# Minibinder design against a VapC family toxin

The target is a type II toxin-antitoxin system VapC family toxin from Nitriliruptoria.

Target sequence: MTLLIDTSVIMYAGGAAHPHREACRAVLQQVADGHLDAVVSTEVVQEILHRFSRGDRDIGVRMARSVLDLFGTLVPVDRAVMADATVRFRSAAELSARDALHAATCAVHGLEAIVSVDTDFDGLPDVRRVPPEALDQRH

Starting minibinder sequence: MPRPASTPEDRQQTLRSWIGALDEHYEEYVETGEIERLRELLEILSGDPEEAEEAVERLVARAR

The two are predicted to dock like this:
Amino acid sequence: MTLLIDTSVIMYAGGAAHPHREACRAVLQQVADGHLDAVVSTEVVQEILHRFSRGDRDIGVRMARSVLDLFGTLVPVDRAVMADATVRFRSAAELSARDALHAATCAVHGLEAIVSVDTDFDGLPDVRRVPPEALDQRH
Amino acid sequence: MPRPASTPEDRQQTLRSWIGALDEHYEEYVETGEIERLRELLEILSGDPEEAEEAVERLVARAR
């Protein structure tokens, strides 16, 4: 089963010491080791760059480059994903654009689980959120 | 002929280098007294002002 890694895992792994940080670092270590079948979408890189638009741009660039190096293939947010996201956004009034996009990414690319610290993903249709701690505790 | 940076060893080094650079950055901001910059960076990373403030307090306390 291939897992989609959310931006929150990347952000916590680079943050100050925190219970989420260690679990997120452990997930990324498993990706680096080749022991976890995981991907990120192209949206993750956009989100990183967006967050650092307000400051510390060199840190954001290094983080984005690290993601590109850690994940050999990015799952594209292409026309098919965007079309599906648009339908979901119209059909479910409570879905944010971000949630509709993540759900569409999973549906189009056959992904059933997203690894994220963010509990907002618990509401996604057809996608299960896996907290990073659930992957860390297995060893 | 160079090999693409895709081996487990290369990825492990990338992760260690990136994380180590961030940890060094936090220590430098504390040492130079750039606490507002530290708080802003940690808020960008966590997305939560309360977590960022708590992290600042912990980092400052450790530097005593």
């Amino acid at each position: 089963m291939t897992l989609l890694i959310d931006t929150s895992v990347i952000m916590y792994a680079g943050g100050a010491a925190h219970p989420h940080r260690e679990a997120c670092r452990a997930v990324l270590q498993q990706v680096a080791d080749g022991h976890l079948d995981a991907v990120v979408s192209t949206e993750v890189v956009q989100e990183i760059l967006h967050r650092f638009s307000r400051g510390d741009r060199d840190i954001g660039v290094r983080m984005a480059r690290s993601v590109l190096d850690l994940f050999g293939t990015l799952v594209p947010v292409d026309r098919a994903v965007m079309a599906d996201a648009t339908v979901r956004f119209r059909s479910a009034a409570e879905l944010s654009a971000r949630d509709a996009l993540h759900a569409a990414t999973c549906a189009v690319h056959g992904l059933e689980a997203i690894v994220s610290v963010d509990t907002d993903f618990d509401g996604l249709p057809d996608v299960r959120r896996v907290p990073p701690e659930a992957l860390d505790q297995r060893h | 002929m160079p090999r693409p940076a895709s081996t487990p060893e290369d990825r492990q080094q990338t992760l260690r280098s990136w994380i180590g650079a961030l940890d060094e950055h936090y220590e430098e901001y504390v040492e130079t007294g750039e606490i507002e910059r530290l708080r802003e960076l940690l808020e960008i990373l966590s997305g939560d002002p309360e977590e960022a403030e708590e992290a600042v307090e912990r980092l400052v306390a450790r530097a005593r």

All structures and binding changes described here are computed predictions, not experimental observations.

## The middle of helix 1 and its neighbours on helix 2

The first mutant is L22I. In the starting design, binder Leu22 sits on helix 1 and rests against target Gly14. As a result of L22I, predicted affinity falls sharply. The mutant cannot be placed on the target with confidence, so there are no new contacts to read. Isoleucine is about as hydrophobic as leucine but branches closer to the backbone, which suggests that shape matters here. The starting sequence remains the working design.

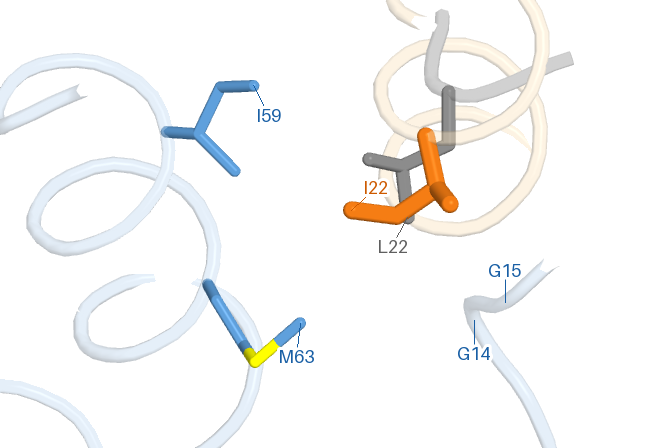
L22I beside target Gly14, Gly15, Ile59 and Met63, with the old side chain in gray, the new one in orange and target residues in blue. These views use one predicted model apiece and draw its polar contacts as dashes; the description keeps to bonds found in a majority of the models.

L22R/L42F changes the same residue along with binder Leu42, which touches target Ala16 from helix 2. When binding is modelled, the pair hurts it badly, and no reliable complex emerges. A long, charged arginine is plausibly a poor fit against target Gly14, though the bulkier Phe42 may share the blame. Both leucines stay.

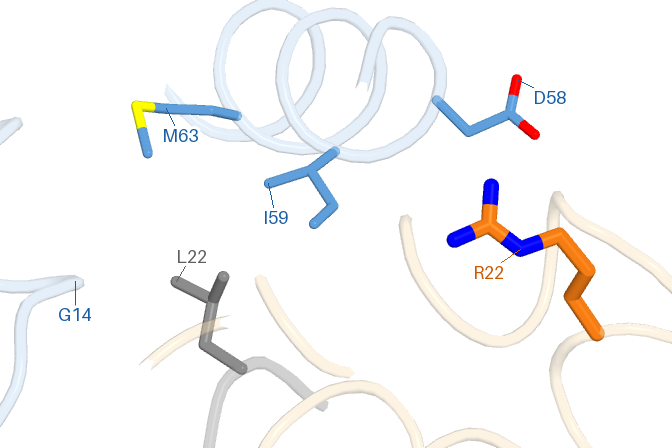
L22R, overlaid on the parent design's pose, with target Gly14, Asp58, Ile59 and Met63.

W18D/L41Q replaces binder Trp18, which lies against target Ile10, Leu28, Met63 and Ser66, and binder Leu41, which meets target Phe52, Asp56 and Ile59. The prediction flags a possible large loss of affinity, and the binding mode becomes uncertain. Both mutations put polar groups against largely hydrophobic surfaces, where they would probably shed water without finding good partners. Their effects cannot be separated, and neither is kept.

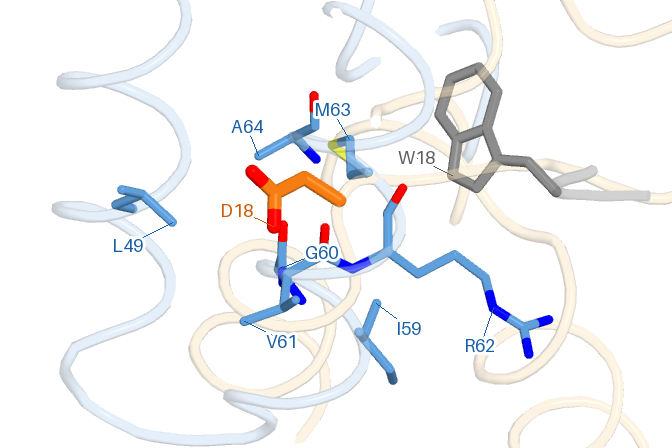
W18D, overlaid on the parent design's pose, near target Leu49, Ile59, Arg62 and Met63.

W18R changes only the tryptophan, on the same patch around target Leu28 and Met63. Compared with the working design, it is predicted to reduce affinity greatly, again without a dependable bound structure. Arginine preserves much of the side chain's reach, so the likelier problem is its charge, on a nonpolar patch close to target Arg62. The mutation is dropped.

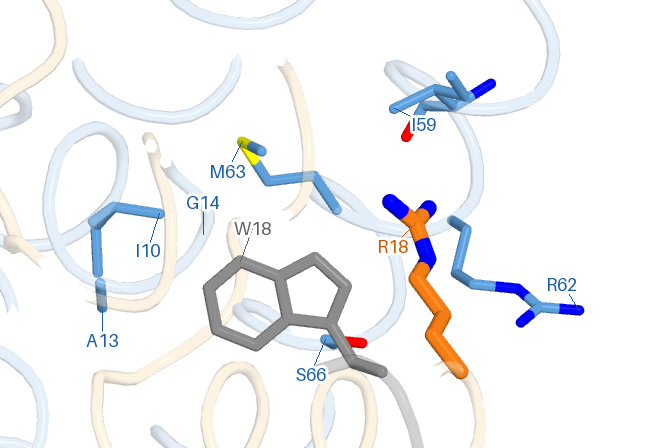
W18R, overlaid on the parent design's pose, among target Ile10, Arg62, Met63 and Ser66.

## The N-terminal loop and the length of helix 1

A5V/T14I alters binder Ala5, a loop residue with no lasting target contact, and binder Thr14, which touches target Ser66 from helix 1. With these mutations, predicted affinity holds about level. Val5 makes no stable contact either, while Ile14 keeps target Ser66 and reaches Asp69. Elsewhere, binder Leu15 loses target Leu70 and binder Ala21 loses target Arg62, so gains and losses may cancel. The working design is unchanged.

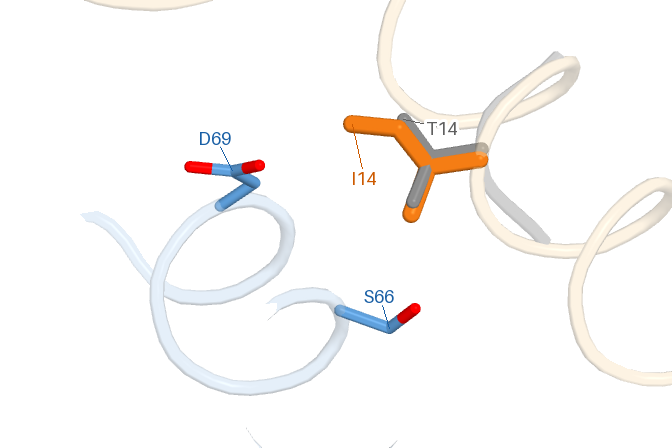
T14I next to target Ser66 and Asp69.

P8T/I19L changes two helix 1 residues: Pro8, which touches target Asp33, and Ile19, which leans on target Arg25. In the computed evaluation, the pair helps binding greatly, and this mutant becomes the working design. Thr8 still touches target Asp33, and Leu19 adds target Ala13 to its contact with Arg25.

Other contacts shift too. Binder Ser17 gains a hydrogen bond to target Arg62 as binder Ala21 lets go of it, binder Leu45 trades target Gly15 for Met63, and binder Leu41 loses target Asp56. Leucine suits a helix better than isoleucine and may seat this one more closely, while replacing proline could alter the helix's first turn. Neither mutation is tested alone, so the credit belongs to the pair.

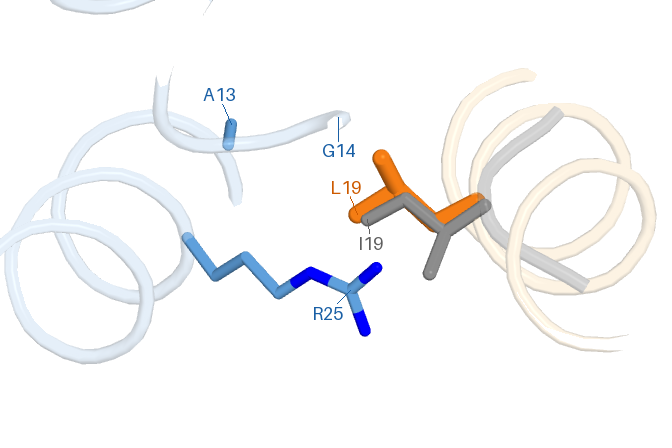
I19L with target Ala13, Gly14 and Arg25.

Y26R lies further along helix 1, where binder Tyr26 rests on target Gly15 and hydrogen-bonds to the backbone of target Gly14. It is flagged for a possible steep drop in predicted affinity, and no trustworthy pose is found. Glycines leave the target's backbone exposed, and a flat, neutral ring probably covers that surface better than a flexible, charged chain. Tyr26 stays in the working design.

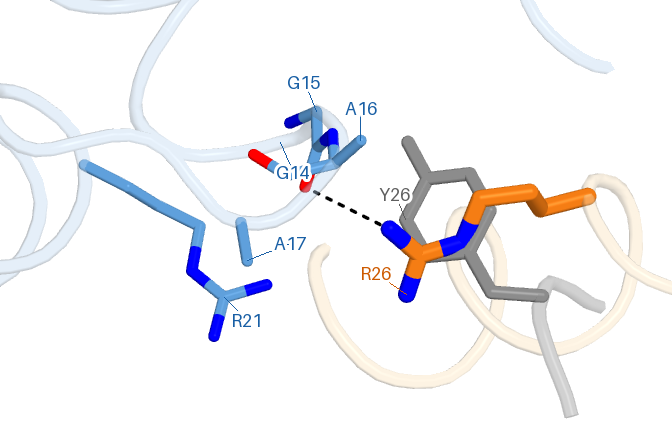
Y26R beside target Gly14, Gly15, Ala16, Ala17 and Arg21.

## Around target Met11, Tyr12 and Ala13

L19F/L45Y puts aromatic rings in place of two binder leucines. Leu19 touches target Ala13 and Arg25. Leu45, on helix 2, sits among target Met11, Phe52 and Met63, and its backbone hydrogen-bonds to target Arg51. Relative to the working design, the mutant is predicted to bind much more weakly, and it is set aside.

The contacts do not readily explain this. Phe19 and Tyr45 keep their predecessors' partners, and Tyr45 adds target Gly14 and Gly15, including a hydrogen bond to the Gly14 backbone. Elsewhere some contacts form and others break, among the latter the bond from binder Ser17 to target Arg62. One or both rings may be too bulky to fit comfortably.

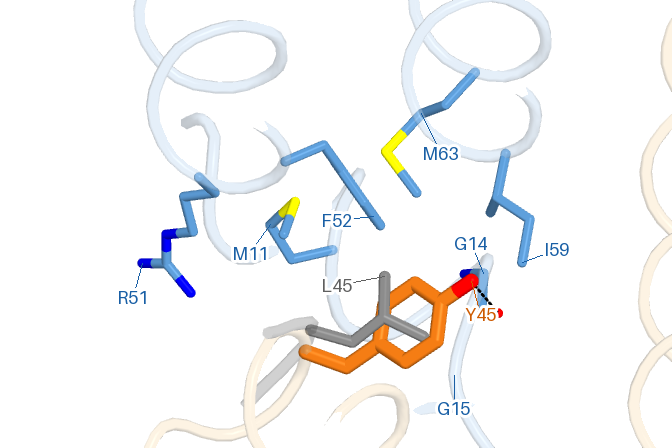
L45Y among target Met11, Gly14, Gly15, Arg51, Phe52 and Met63.

L19Q/E51M replaces binder Leu19, against target Ala13 and Arg25, and binder Glu51, which hydrogen-bonds to target Tyr12 from helix 3. As a result, computed affinity decreases steeply, and the complex cannot be modelled reliably. Glutamine makes a hydrophobic contact polar, and methionine cannot reproduce glutamate's hydrogen bond. Either could account for the loss, and neither is carried forward.

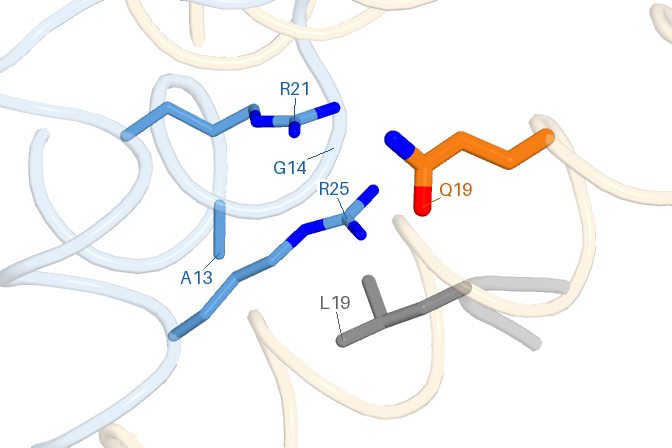
L19Q, overlaid on the parent design's pose, with target Ala13, Gly14, Arg21 and Arg25.

## The target surface from Asp56 to Asp69

H25R changes binder His25, a helix 1 residue lying against target Ile59. In the model, it neither helps nor hurts binding appreciably. The new arginine keeps that contact and forms salt bridges with target Asp56 and Asp58. Binder Leu22 also gains target Ile59, and binder Leu41 regains target Asp56. The charges are complementary, but in this background the benefit may be offset by the cost of desolvating and ordering them. The working design keeps His25.

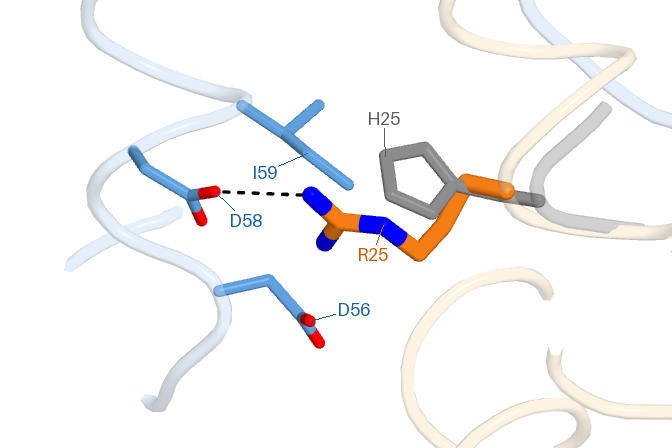
H25R facing target Asp56, Asp58 and Ile59.

T14V swaps a hydroxyl for a methyl group on binder Thr14, which touches target Ser66. The prediction marks it as possibly neutral for affinity. Val14 retains target Ser66 and adds Asp69, just as isoleucine did. The position seems tolerant of these branched side chains, perhaps because a nonpolar contact with an aspartate is worth little. Thr14 is retained.

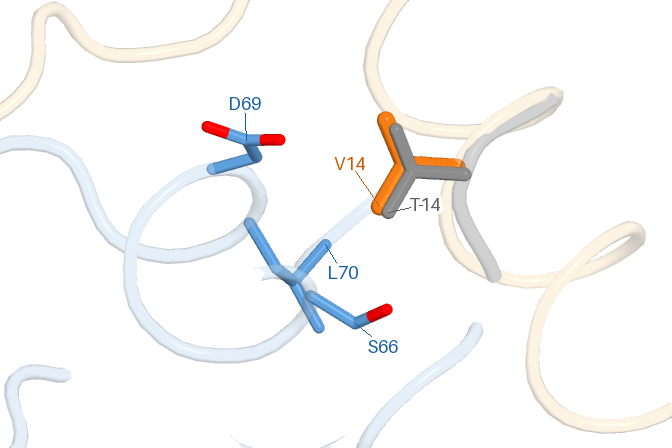
T14V with target Ser66, Asp69 and Leu70.

## Target Met63, the glycine pair and the adjoining aspartates

L45D puts an acid in place of binder Leu45, which nestles against target Met11, Phe52 and Met63 and bonds through its backbone to target Arg51. Compared with the working design, it is expected to lower affinity severely. No convincing bound arrangement is found. Burying a carboxylate among methionines and a phenylalanine is probably too costly, and the mutation is discarded.

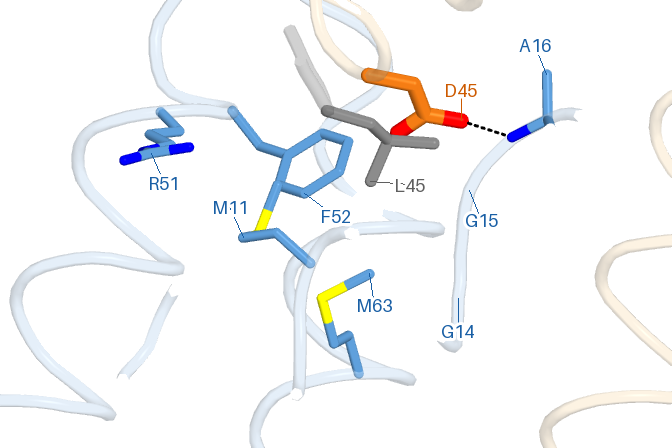
L45D surrounded by target Met11, Gly14, Gly15, Arg51, Phe52 and Met63.

W18M/Y26F changes two aromatic residues on helix 1. Binder Trp18 touches target Ile10, Leu28, Met63 and Ser66, while binder Tyr26 covers target Gly15 and bonds to the Gly14 backbone. With this pair, predicted affinity increases, and the mutant becomes the working design.

Met18 touches only target Met63 and Ser66, and Phe26 keeps target Gly15 without the hydrogen bond. Their neighbours gain contacts, however: binder Ala21 with target Arg62, binder Leu22 with target Met63, and binder Leu41 with target Asp56. Trimming the side chains while keeping them nonpolar may let the helices settle more snugly. Which mutation drives the gain is unknown, but the tyrosine hydroxyl appears dispensable here.

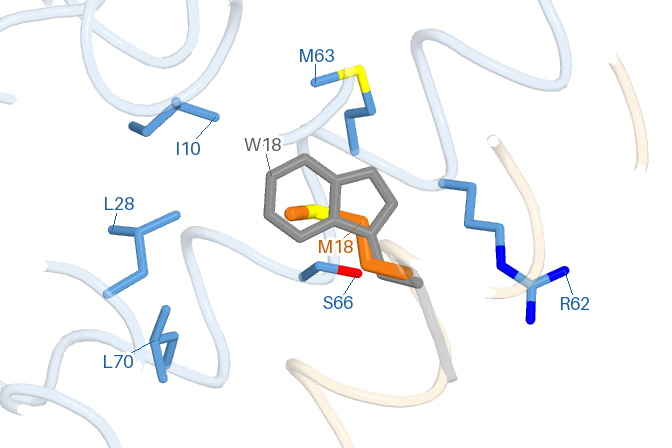
W18M with target Ile10, Leu28, Arg62, Met63, Ser66 and Leu70.

H25R is now made in the design carrying Met18 and Phe26, where binder His25 still rests on target Ile59. Evaluated in this background, it helps predicted binding and joins the working design. The arginine again bridges to target Asp56 and Asp58 and lies along Ile59. Binder Tyr29 gains packing against target Asp56. Binder Leu15 loses target Ala32, binder Leu41 loses target Ile59, and binder Asp23 gives up a salt bridge to target Arg21.

The arginine's own contacts match those in the earlier H25R mutant, so they do not explain the different outcome. Possibly W18M/Y26F positions helix 1 so that the same salt bridges cost less to form.

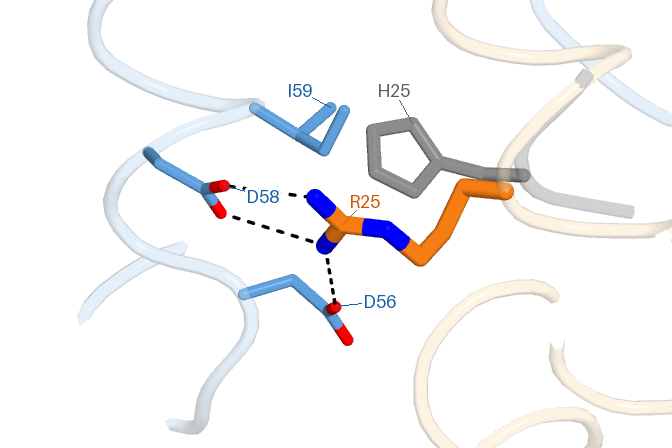
H25R alongside target Asp56, Asp58 and Ile59.

L22I/L41Y alters binder Leu22, now touching target Gly14, Ile59 and Met63, and binder Leu41, which meets target Phe52 and Asp56. The calculation flags a possible loss of affinity, and the mutant is not adopted. Ile22 no longer reaches target Ile59, and Tyr41 exchanges target Phe52 for Ile59. Binder Leu15 regains target Ala32, but binder Leu45 comes away from target Met11 and Met63. Looser hydrophobic packing is a likely cause, consistent with L22I alone, although Tyr41 may contribute.

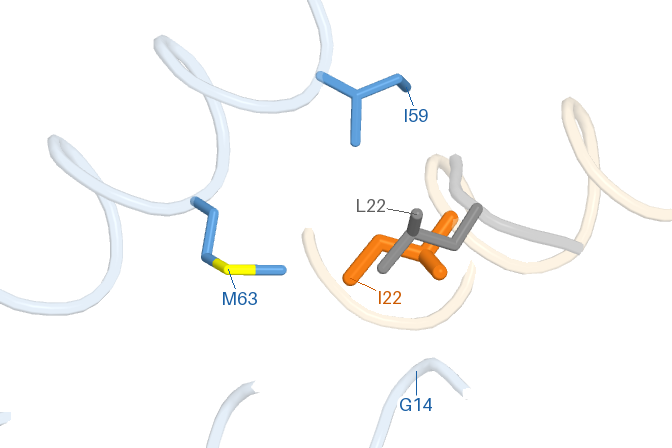
L22I next to target Gly14, Ile59 and Met63.

L45A shortens binder Leu45, which at this stage contacts target Met11, Gly15 and Met63 and keeps its backbone bond to target Arg51. Against the working design, it is predicted to reduce affinity by a wide margin. Ala45 only grazes target Met11, Tyr12, Gly15 and Arg51, and binder Leu41 loses target Phe52. A methyl group is apparently too small to fill the site, so leucine stays.

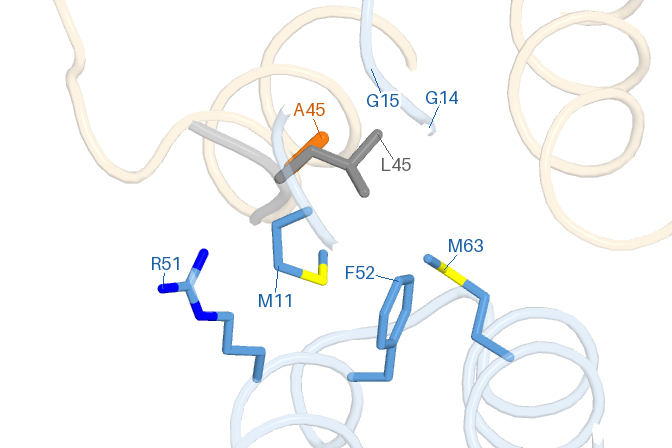
L45A among target Met11, Gly14, Gly15, Arg51, Phe52 and Met63.

## The interface as a whole

The best design overall carries P8T/W18M/I19L/H25R/Y26F and is predicted to bind far better than the starting design.

Final sequence: MPRPASTTEDRQQTLRSMLGALDERFEEYVETGEIERLRELLEILSGDPEEAEEAVERLVARAR

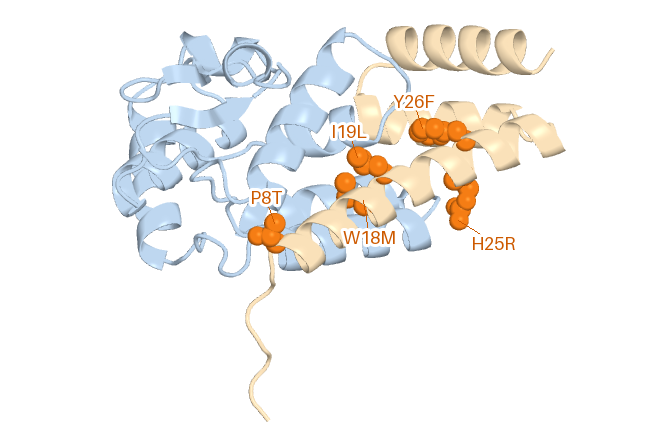
The final complex, with the target in pale blue, the binder in pale orange and side chains that differ from the start as orange spheres.

The predictions favor a binder with a nonpolar face of well-fitted side chains across helices 1 and 2. The clearest cases are leucine at position 22, against target Gly14, Ile59 and Met63, and leucine at 45, against target Met11, Gly15 and Met63. They also favor methionine at 18, leucine at 19 and phenylalanine at 26, though each arrives as part of a pair. Binder Leu41, Leu42 and Glu51 are reasonable to keep, but are only changed alongside other residues.

Around this core, the predictions favor polar groups that complement the target. Arginine at binder position 25 pairs with target Asp56 and Asp58, with a computed benefit only once W18M/Y26F is present. The final model also links binder Gln12 to target Asp33, binder Ser17 to target Arg62, binder Asp23 to target Arg25 and binder Glu43 to target Arg54, although no mutant tests these. The mutations tried at binder positions 5 and 14 make little difference.

The predictions argue against charge at binder positions 18, 22, 26 and 45, isoleucine at 22 and alanine at 45. On the weaker evidence of double mutants, they also disfavor glutamine at 19 and aromatic rings at 19 and 45 together, even when a ring adds contacts.